Q: The target is a DUF3168 domain-containing protein from Bacillota.

Target sequence: MNVRERLIAALAPMGLEVRLQGSIAENEPLPESFLTYFIVDSPDGNSYEDGPLVSYIRIQLVLYSTKMSFLNSLPQQIFVACRNAGFIRDSRGRDLGYEGDHYGWSMNFITTERNF

Starting minibinder: SLEKLRELRRDFKRKIKDLWDDFTDETARIIGGGGEFNRLAAQVYEDQEEILEQYLKDVREEKAKN

Modelled complex:
């Protein structure tokens, strides 16, 4: 299972729409609550050792909701689900403020492509 | 030295993390319309490559001192 499939499977129990960031059309109606993701292949720099170059995957996940109560409660549930799926929190969550009708809360993770 | 190599790696990892954290902050307000998001992503990938190239050069030079 690739990283995208693993992420989507981890998030499925939340019952929220999950979209690739950048895929939402400019005038597309937005759900009350949804998640966006963006996945980045990033080098970790251990090549100064005499081993093969190693890279890891960064995941930018954002929860958007018109209901502030969801941003107070859902991030912890999302963190637990992602941690159980082998995603390591790379930062504390961040309050992104208000964009249009939605509040945003970002959560960044790292993992490896072949998370064993 | 091994200590210098470790310092170079820590600095590299910090720069990469900061780059993508800044990207997250900048793009979180771009919910609809993927053009600006994709342009920013492309720029960040270019910046990442430059940071990597400089890191690999620094590592090569440090190893060559011995």
């Amino acid at each position: 299972m690739n990283v995208r499939e693993r992420l989507i499977a981890a998030l499925a129990p939340m019952g929220l729409e999950v979209r690739l960031q950048g895929s939402i059309a400019e005038n597309e109606p937005l759900p009350e609550s949804f998640l966006t993701y963006f996945i980045v292949d990033s080098p970790d720099g251990n090549s100064y050792e005499d081993g093969p170059l190693v890279s890891y995957i960064r995941i930018q996940l954002v929860l958007y909701s018109t209901k502030m109560s969801f941003l107070n409660s859902l991030p912890q549930q999302i963190f637990v689900a992602c941690r159980n799926a082998g995603f390591i929190r790379d930062s504390r969550g961040r309050d992104l403020g208000y964009e249009g009708d939605h509040y945003g809360w970002s959560m960044n993770f790292i993992t490896t492509e072949r998370n064993f | 030295s091994l200590e210098k190599l470790r310092e170079l790696r820590r600095d590299f990892k910090r720069k990469i993390k900061d780059l993508w954290d800044d990207f997250t902050d900048e793009t979180a307000r771009i919910i609809g319309g993927g053009g600006e998001f994709n342009r920013l992503a492309a720029q960040v990938y270019e910046d990442q490559e430059e940071i990597l190239e400089q890191y690999l050069k620094d590592v090569r030079e440090e190893k060559a001192k011995n």

A: All structures and outcomes here are computed by a prediction model, with nothing measured in an assay.

Q: Binder Tyr45, in helix 2, packs against target Val40. Should I prioritize Y45K?

A: Yes, predicted binding rises, and this becomes the parent sequence. Lysine still rests on target Val40, and binder Ile16 and Arg29 gain packing elsewhere. Its long aliphatic stem may cover the valine while letting the binder settle better.

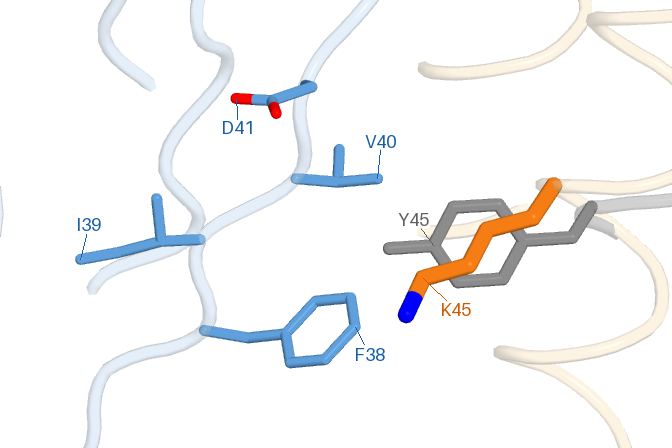
Y45K near target Phe38 and Val40, with the old side chain gray, the new one orange and target residues blue. These views use one predicted model apiece and draw its polar contacts as dashes; the text goes by what most predictions agree on, which may be fewer bonds.

Q: Binder Phe23, in helix 1, lies on target Phe38, while Tyr55, in helix 2, has no steady contact. Do F23W and Y55F make the binder stick better?

A: No, predicted binding worsens. Trp23 keeps target Phe38 and Phe55 reaches target Tyr48, but binder Trp20 and Thr24 lose contacts. The larger ring at 23 may displace these neighbors, though neither mutation is isolated.

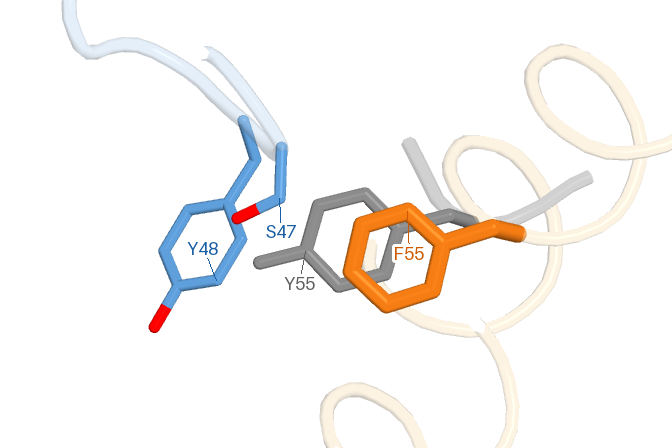
Y55F beside target Ser47 and Tyr48.

Q: Binder Ile16, in helix 1, touches target Pro43, and Phe37, in helix 2, sits on target Gln21, Gly22 and Phe38. Do I16N and F37W strengthen the hold?

A: No, it is predicted to be far weaker, with no reliable placement of the binder. Polarity at 16, extra bulk at 37 or both could be responsible.

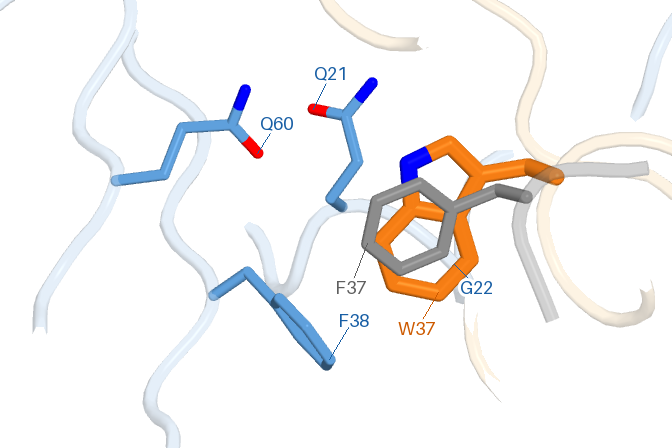
F37W among target Gln21, Gly22 and Phe38.

Q: In helix 1, binder Arg9 packs on target Tyr48, Lys13 grazes target Tyr56 and Ile16 meets target Pro43. The binder's loop residue Arg29 contacts target Leu96 and salt-bridges to Glu99. Would R9V, K13S, I16M and R29S mature affinity?

A: No, predicted affinity stays flat, so the parent stands. Val9 touches target Asn46, Ser13 hydrogen-bonds to the target's Gly45 backbone, Met16 keeps target Pro43 and Ser29 makes little contact. Arg29's salt bridge seems dispensable, unless gains offset its loss.

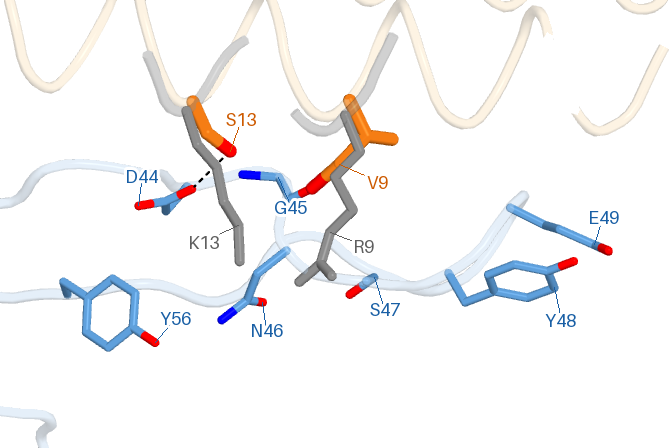
R9V and K13S along the target stretch from Asp44 to Glu49.

Q: What does F37Q alone do to affinity, replacing the ring that lies on target Gln21, Gly22 and Phe38?

A: It lowers predicted affinity sharply. Glutamine hydrogen-bonds to the target's Gly22 backbone but leaves Gln21 and Phe38, and binder Gly33 loses its backbone bond to target Ile24. A polar contact apparently cannot replace the ring's packing.

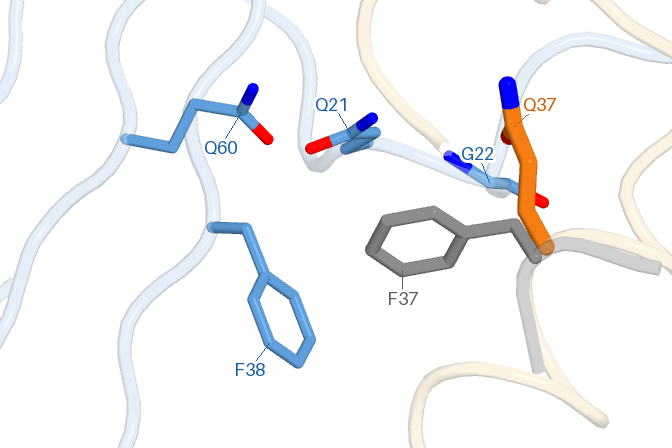
F37Q near target Gln21, Gly22 and Phe38.

Q: Binder Arg29 contacts target Leu96 and Glu99. In helix 2, Ala41 touches target Phe38, Leu52 touches target Pro43 and Lys63 has no steady partner. Should I prioritize R29W, A41I, L52I and K63E?

A: No, predicted binding falls. Trp29 spreads across target Tyr64, Leu96, His102 and their neighbors, and both isoleucines keep the old partners. However, binder Ile16, Lys17 and Trp20 lose contacts, so gains at the loop may come at helix 1's expense.

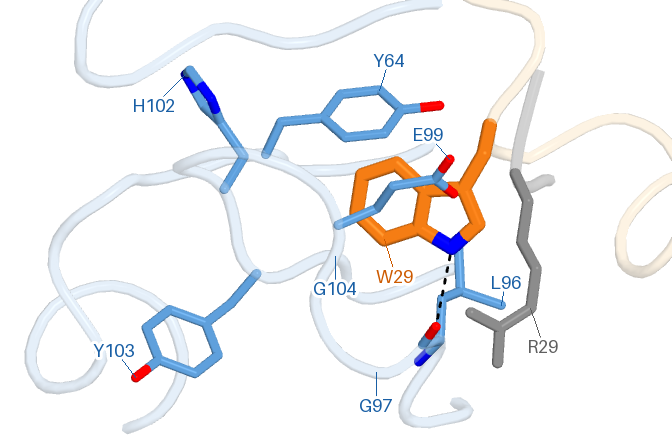
R29W near target Tyr64, Leu96, Glu99 and His102.

Q: Binder Ile31, in the loop, nestles against target Leu30, Phe34, Tyr64 and Glu99. Does I31M make it stick better?

A: No, predicted binding stays roughly where it was, and Ile31 remains. Methionine trades target Phe34 for His102, suggesting that either hydrophobic shape suits this patch.

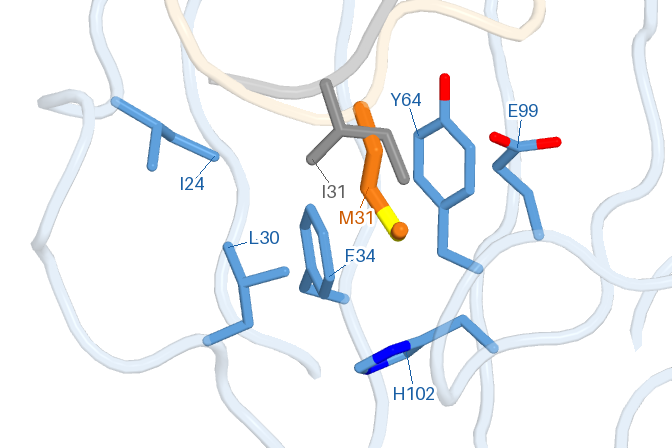
I31M among target Leu30, Phe34, Tyr64 and His102.

Q: Binder Phe12, in helix 1, and Gln48 and Leu52, in helix 2, all pack on target Pro43. Gln48 also hydrogen-bonds to target Asp41 and Ser42, and Arg29 contacts target Leu96 and Glu99. Do F12P, R29W, Q48E and L52V strengthen the hold?

A: No, modelled binding drops steeply, leaving no trustworthy arrangement. Proline could disrupt helix 1, and glutamate could repel target Asp41, but their effects cannot be separated from the rest.

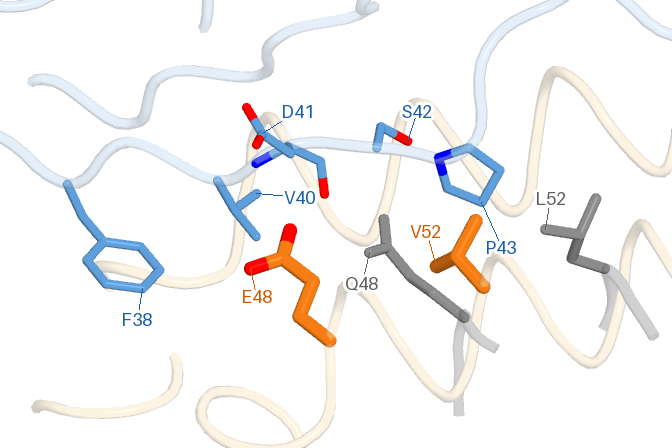
Q48E and L52V, laid onto the parent's pose, near target Asp41, Ser42 and Pro43.

Q: In the binder's loop, Ile30 brushes target Gln21 and Tyr64, and Gly33 bonds backbone to backbone with target Ile24. Would I30P and G33F mature affinity?

A: No, predicted affinity erodes severely, and the binding mode is uncertain. A rigid proline or a bulky ring may distort the turn.

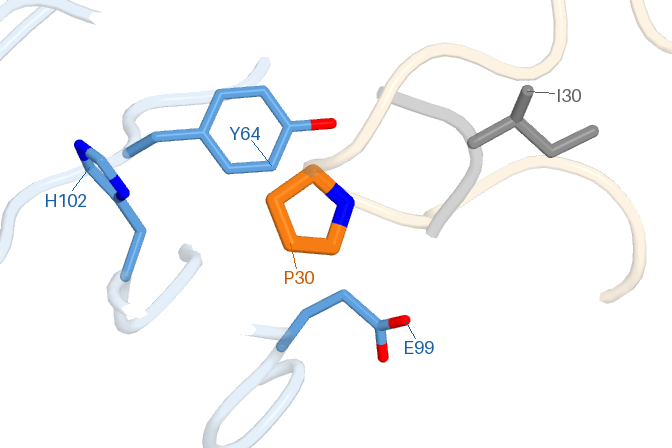
I30P, laid onto the parent's pose, near target Tyr64, Glu99 and His102.

Q: Binder Ile16 touches target Pro43, and Thr27, in helix 1, hydrogen-bonds to target Gln21 and Gln60. Phe37 and Ala41 share target Phe38. What do I16V, T27N, F37Y and A41M do to affinity?

A: They lower it greatly in the prediction, which finds no convincing complex. Crowding around target Phe38 is plausible, but the cause is unresolved.

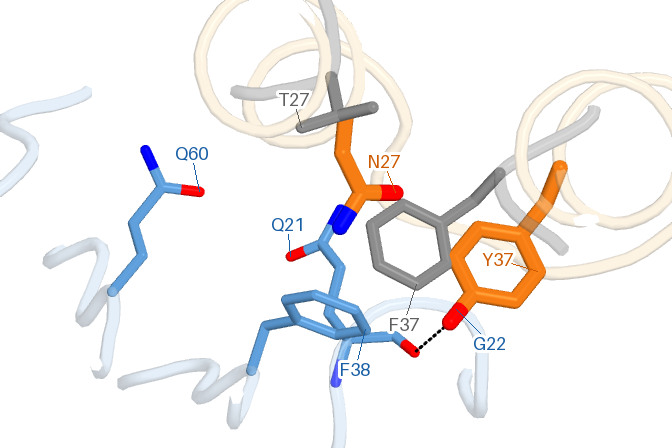
F37Y and T27N near target Gln21, Phe38 and Gln60.

Q: In helix 1, binder Trp20 covers target Phe38, Val40 and Arg58 through Gln60, Ile16 touches target Pro43, and Asp25 pairs with target Arg94. Arg29 contacts target Leu96 and Glu99. Should I prioritize I16A, W20I, D25E and R29A?

A: No, predicted binding falls a long way, without a dependable pose. Losing tryptophan's broad surface is a likely contributor, though it is not tested alone.

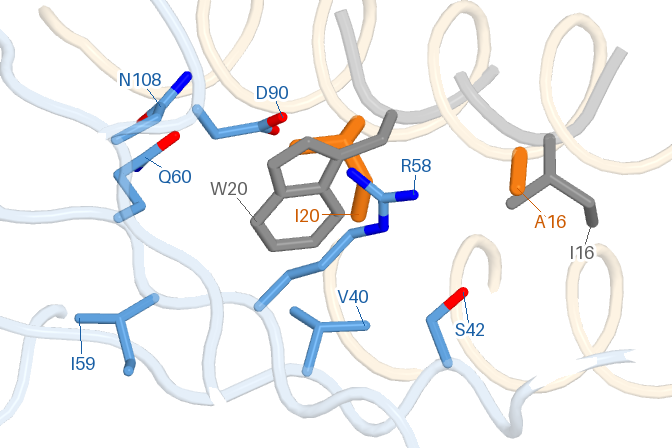
W20I and I16A near target Val40, Ser42, Arg58 and Gln60.

Q: Binder Arg9 rests on target Tyr48, while Val44, Glu49 and Lys63, in helix 2, lack steady contacts. Do R9K, V44F, E49K and K63R make it stick better?

A: Yes, predicted binding improves greatly, and all four enter the parent sequence. Lys9 hydrogen-bonds to target Ser47 and the backbone of Tyr48 and Gly51. Phe44 reaches target Val40, and binder Trp20 gains a hydrogen bond to target Asp90. Lys49 and Arg63 make no steady contact. Added hydrophobic cover and more positive charge may suit this acidic target, but no single mutation can take the credit.

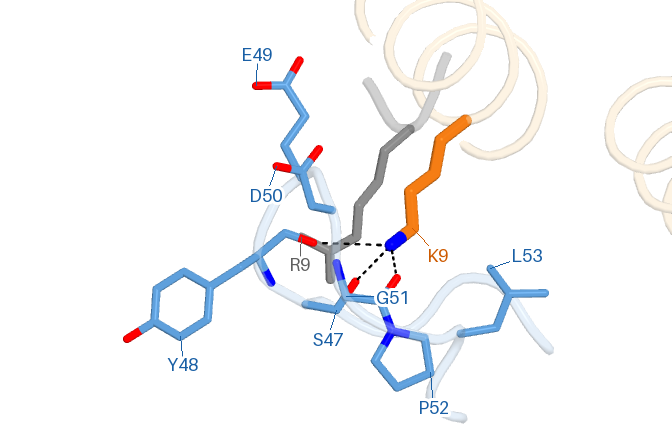
R9K beside target Ser47, Tyr48 and Gly51.

Q: Binder Trp20 spans the target's strands and bonds to its Asp90. Arg29, Phe37 and Leu52 pack on target Leu96, Phe38 and Pro43, respectively. Do W20H, R29E, F37L and L52F strengthen the hold?

A: No, it is predicted to be much weaker, and the binder cannot be placed confidently. Shrinking both aromatic residues at 20 and 37 may remove too much packing, although the other mutations could contribute.

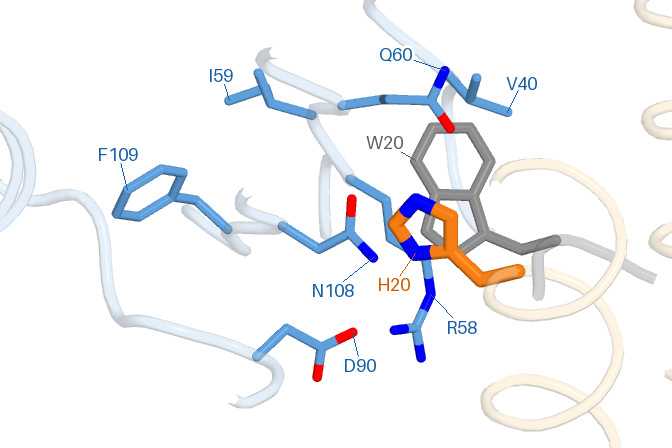
W20H among target Val40, Arg58, Gln60 and Asp90.

Q: Early in helix 1, binder Leu2 skims target Asp50, and Lys9 hydrogen-bonds to target Ser47, Tyr48 and Gly51. Would L2Y and K9Y mature affinity?

A: No, computed affinity stays flat, and neither is kept. Tyr2 finds no steady partner, and Tyr9 simply packs on target Ser47. Lys9's hydrogen bonds therefore look replaceable.

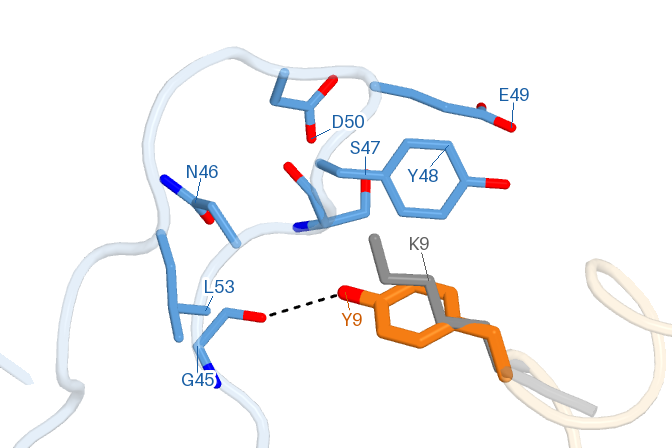
K9Y beside target Ser47, Tyr48 and Glu49.

Q: Binder Leu2 skims target Asp50, Lys15 in helix 1 has no steady contact, and the loop's Gly32 and Gly33 lightly touch target Ile24. What do L2R, K15E, G32S and G33S do to affinity?

A: Nothing meaningful in the prediction, so the parent stays. Arg2 gains a salt bridge to target Asp50, while binder Trp20 and Thr24 lose hydrogen bonds. Glu15 and the serines make little or no contact, and the turn seems to tolerate small side chains.

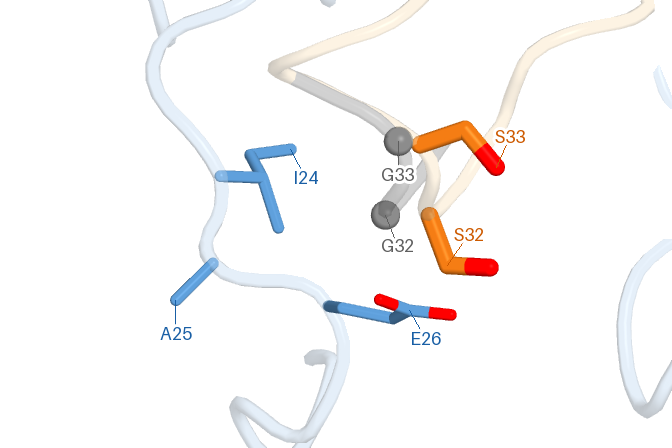
G32S and G33S near target Ile24, Ala25 and Glu26.

Q: Binder Phe23 lies against target Phe38. Should I prioritize F23Y?

A: No, predicted binding falls. Tyrosine keeps the same partner, so the contacts do not explain the loss. Together with the earlier F23W round, it hints that this site dislikes a larger or more polar ring.

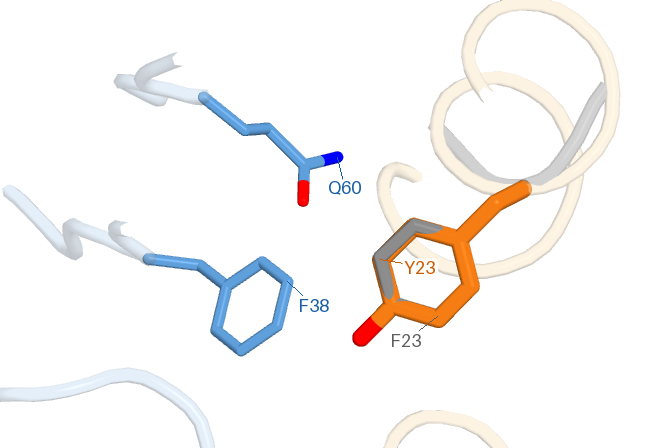
F23Y near target Phe38 and Gln60.

Q: Binder Arg6, in helix 1, packs on target Glu49 and salt-bridges to Asp50. Does R6Q make it stick better?

A: No, predicted binding is about the same, and Arg6 stays. Glutamine loses both contacts, so this peripheral charge pair probably contributes little.

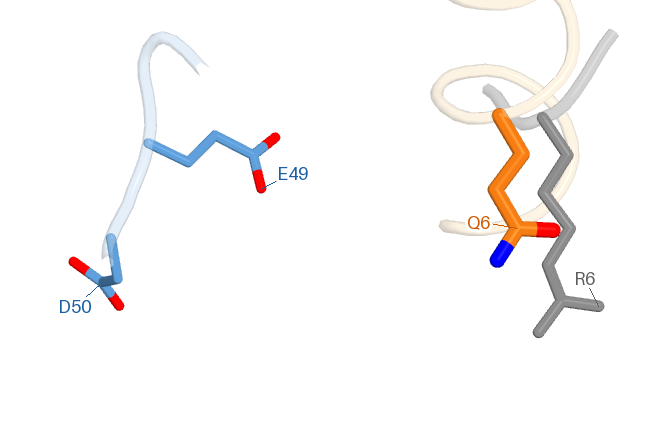
R6Q near target Glu49 and Asp50.

Q: Binder Gln48 hydrogen-bonds to the target's Asp41 backbone and packs on its Pro43, while Tyr55 now touches target Leu53. Do Q48M and Y55F strengthen the hold?

A: Yes, predicted binding strengthens, and both join the parent sequence. Met48 packs on target Ser42 and Phe55 on target Tyr48. Nonpolar packing may suit this stretch, but Y55F also appeared in a weaker design, and neither mutation is tested alone.

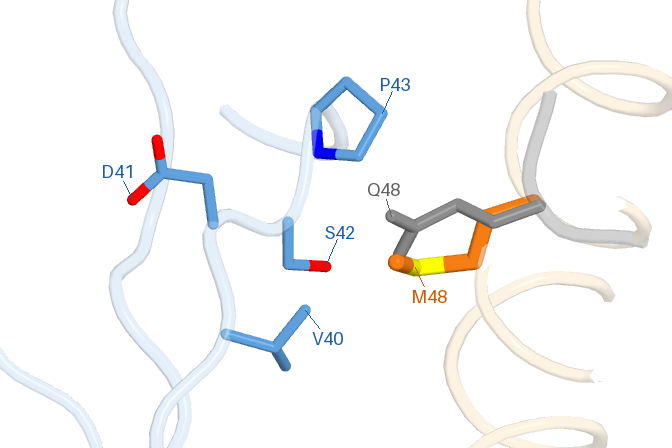
Q48M beside target Asp41, Ser42 and Pro43.

Q: Binder Ile16 now packs against target Asp44. Would I16R mature affinity?

A: No, predicted affinity erodes badly. Arginine hydrogen-bonds to the target's Pro43 backbone but lands near target Arg58, and binder Trp20 loses its packing on target Phe38. Charge repulsion probably unsettles the interface.

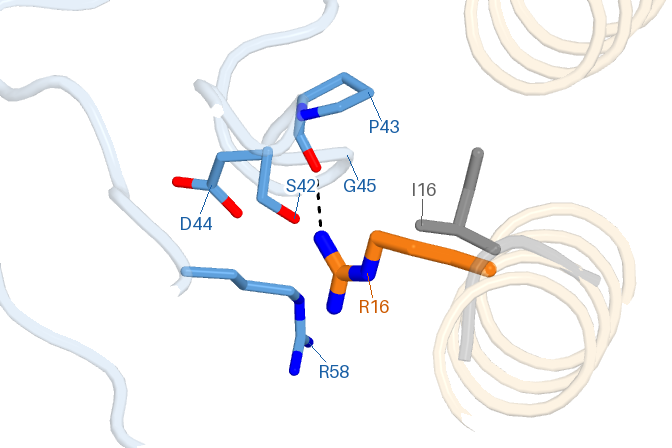
I16R near target Pro43, Asp44 and Arg58.

Q: Which design is best overall, and what does this target want?

A: The best carries R9K, V44F, Y45K, Q48M, E49K, Y55F and K63R. It is predicted to bind far better than the start, with a confidently modelled interface.

Final sequence: SLEKLRELKRDFKRKIKDLWDDFTDETARIIGGGGEFNRLAAQFKEDMKEILEQFLKDVREERAKN

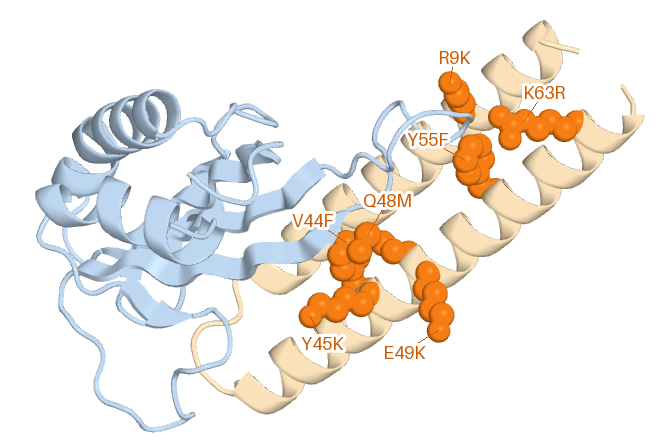
The whole final complex, with the target pale blue, the binder pale orange and side chains that differ from the start as orange spheres.

The predictions favor hydrophobic cover over target Phe38 and Val40, supplied by binder Trp20, Phe23, Phe37, Ala41, Phe44 and the stem of Lys45. Single mutations support phenylalanine at 23 and 37 and lysine over tyrosine at 45, while the case for Trp20 rests on its broad contacts and on combined mutations.

They also favor nonpolar binder residues at 12, 16, 48, 52 and 55, along the target stretch from Ser42 to Tyr48, and isoleucine or methionine at 31, against target Leu30 and Tyr64. Binder Thr24 and Thr27 supply hydrogen bonds and Asp25 pairs with target Arg94, though none is tested alone. Binder positions 2, 6 and 9 appear tolerant.

The predictions argue against positive charge at binder position 16, near target Arg58, and against added polarity at 23 or 37. Less certainly, they disfavor larger rings at those two positions, a smaller residue at 20, proline in helix 1, and proline or bulk in the turn at 30 and 33.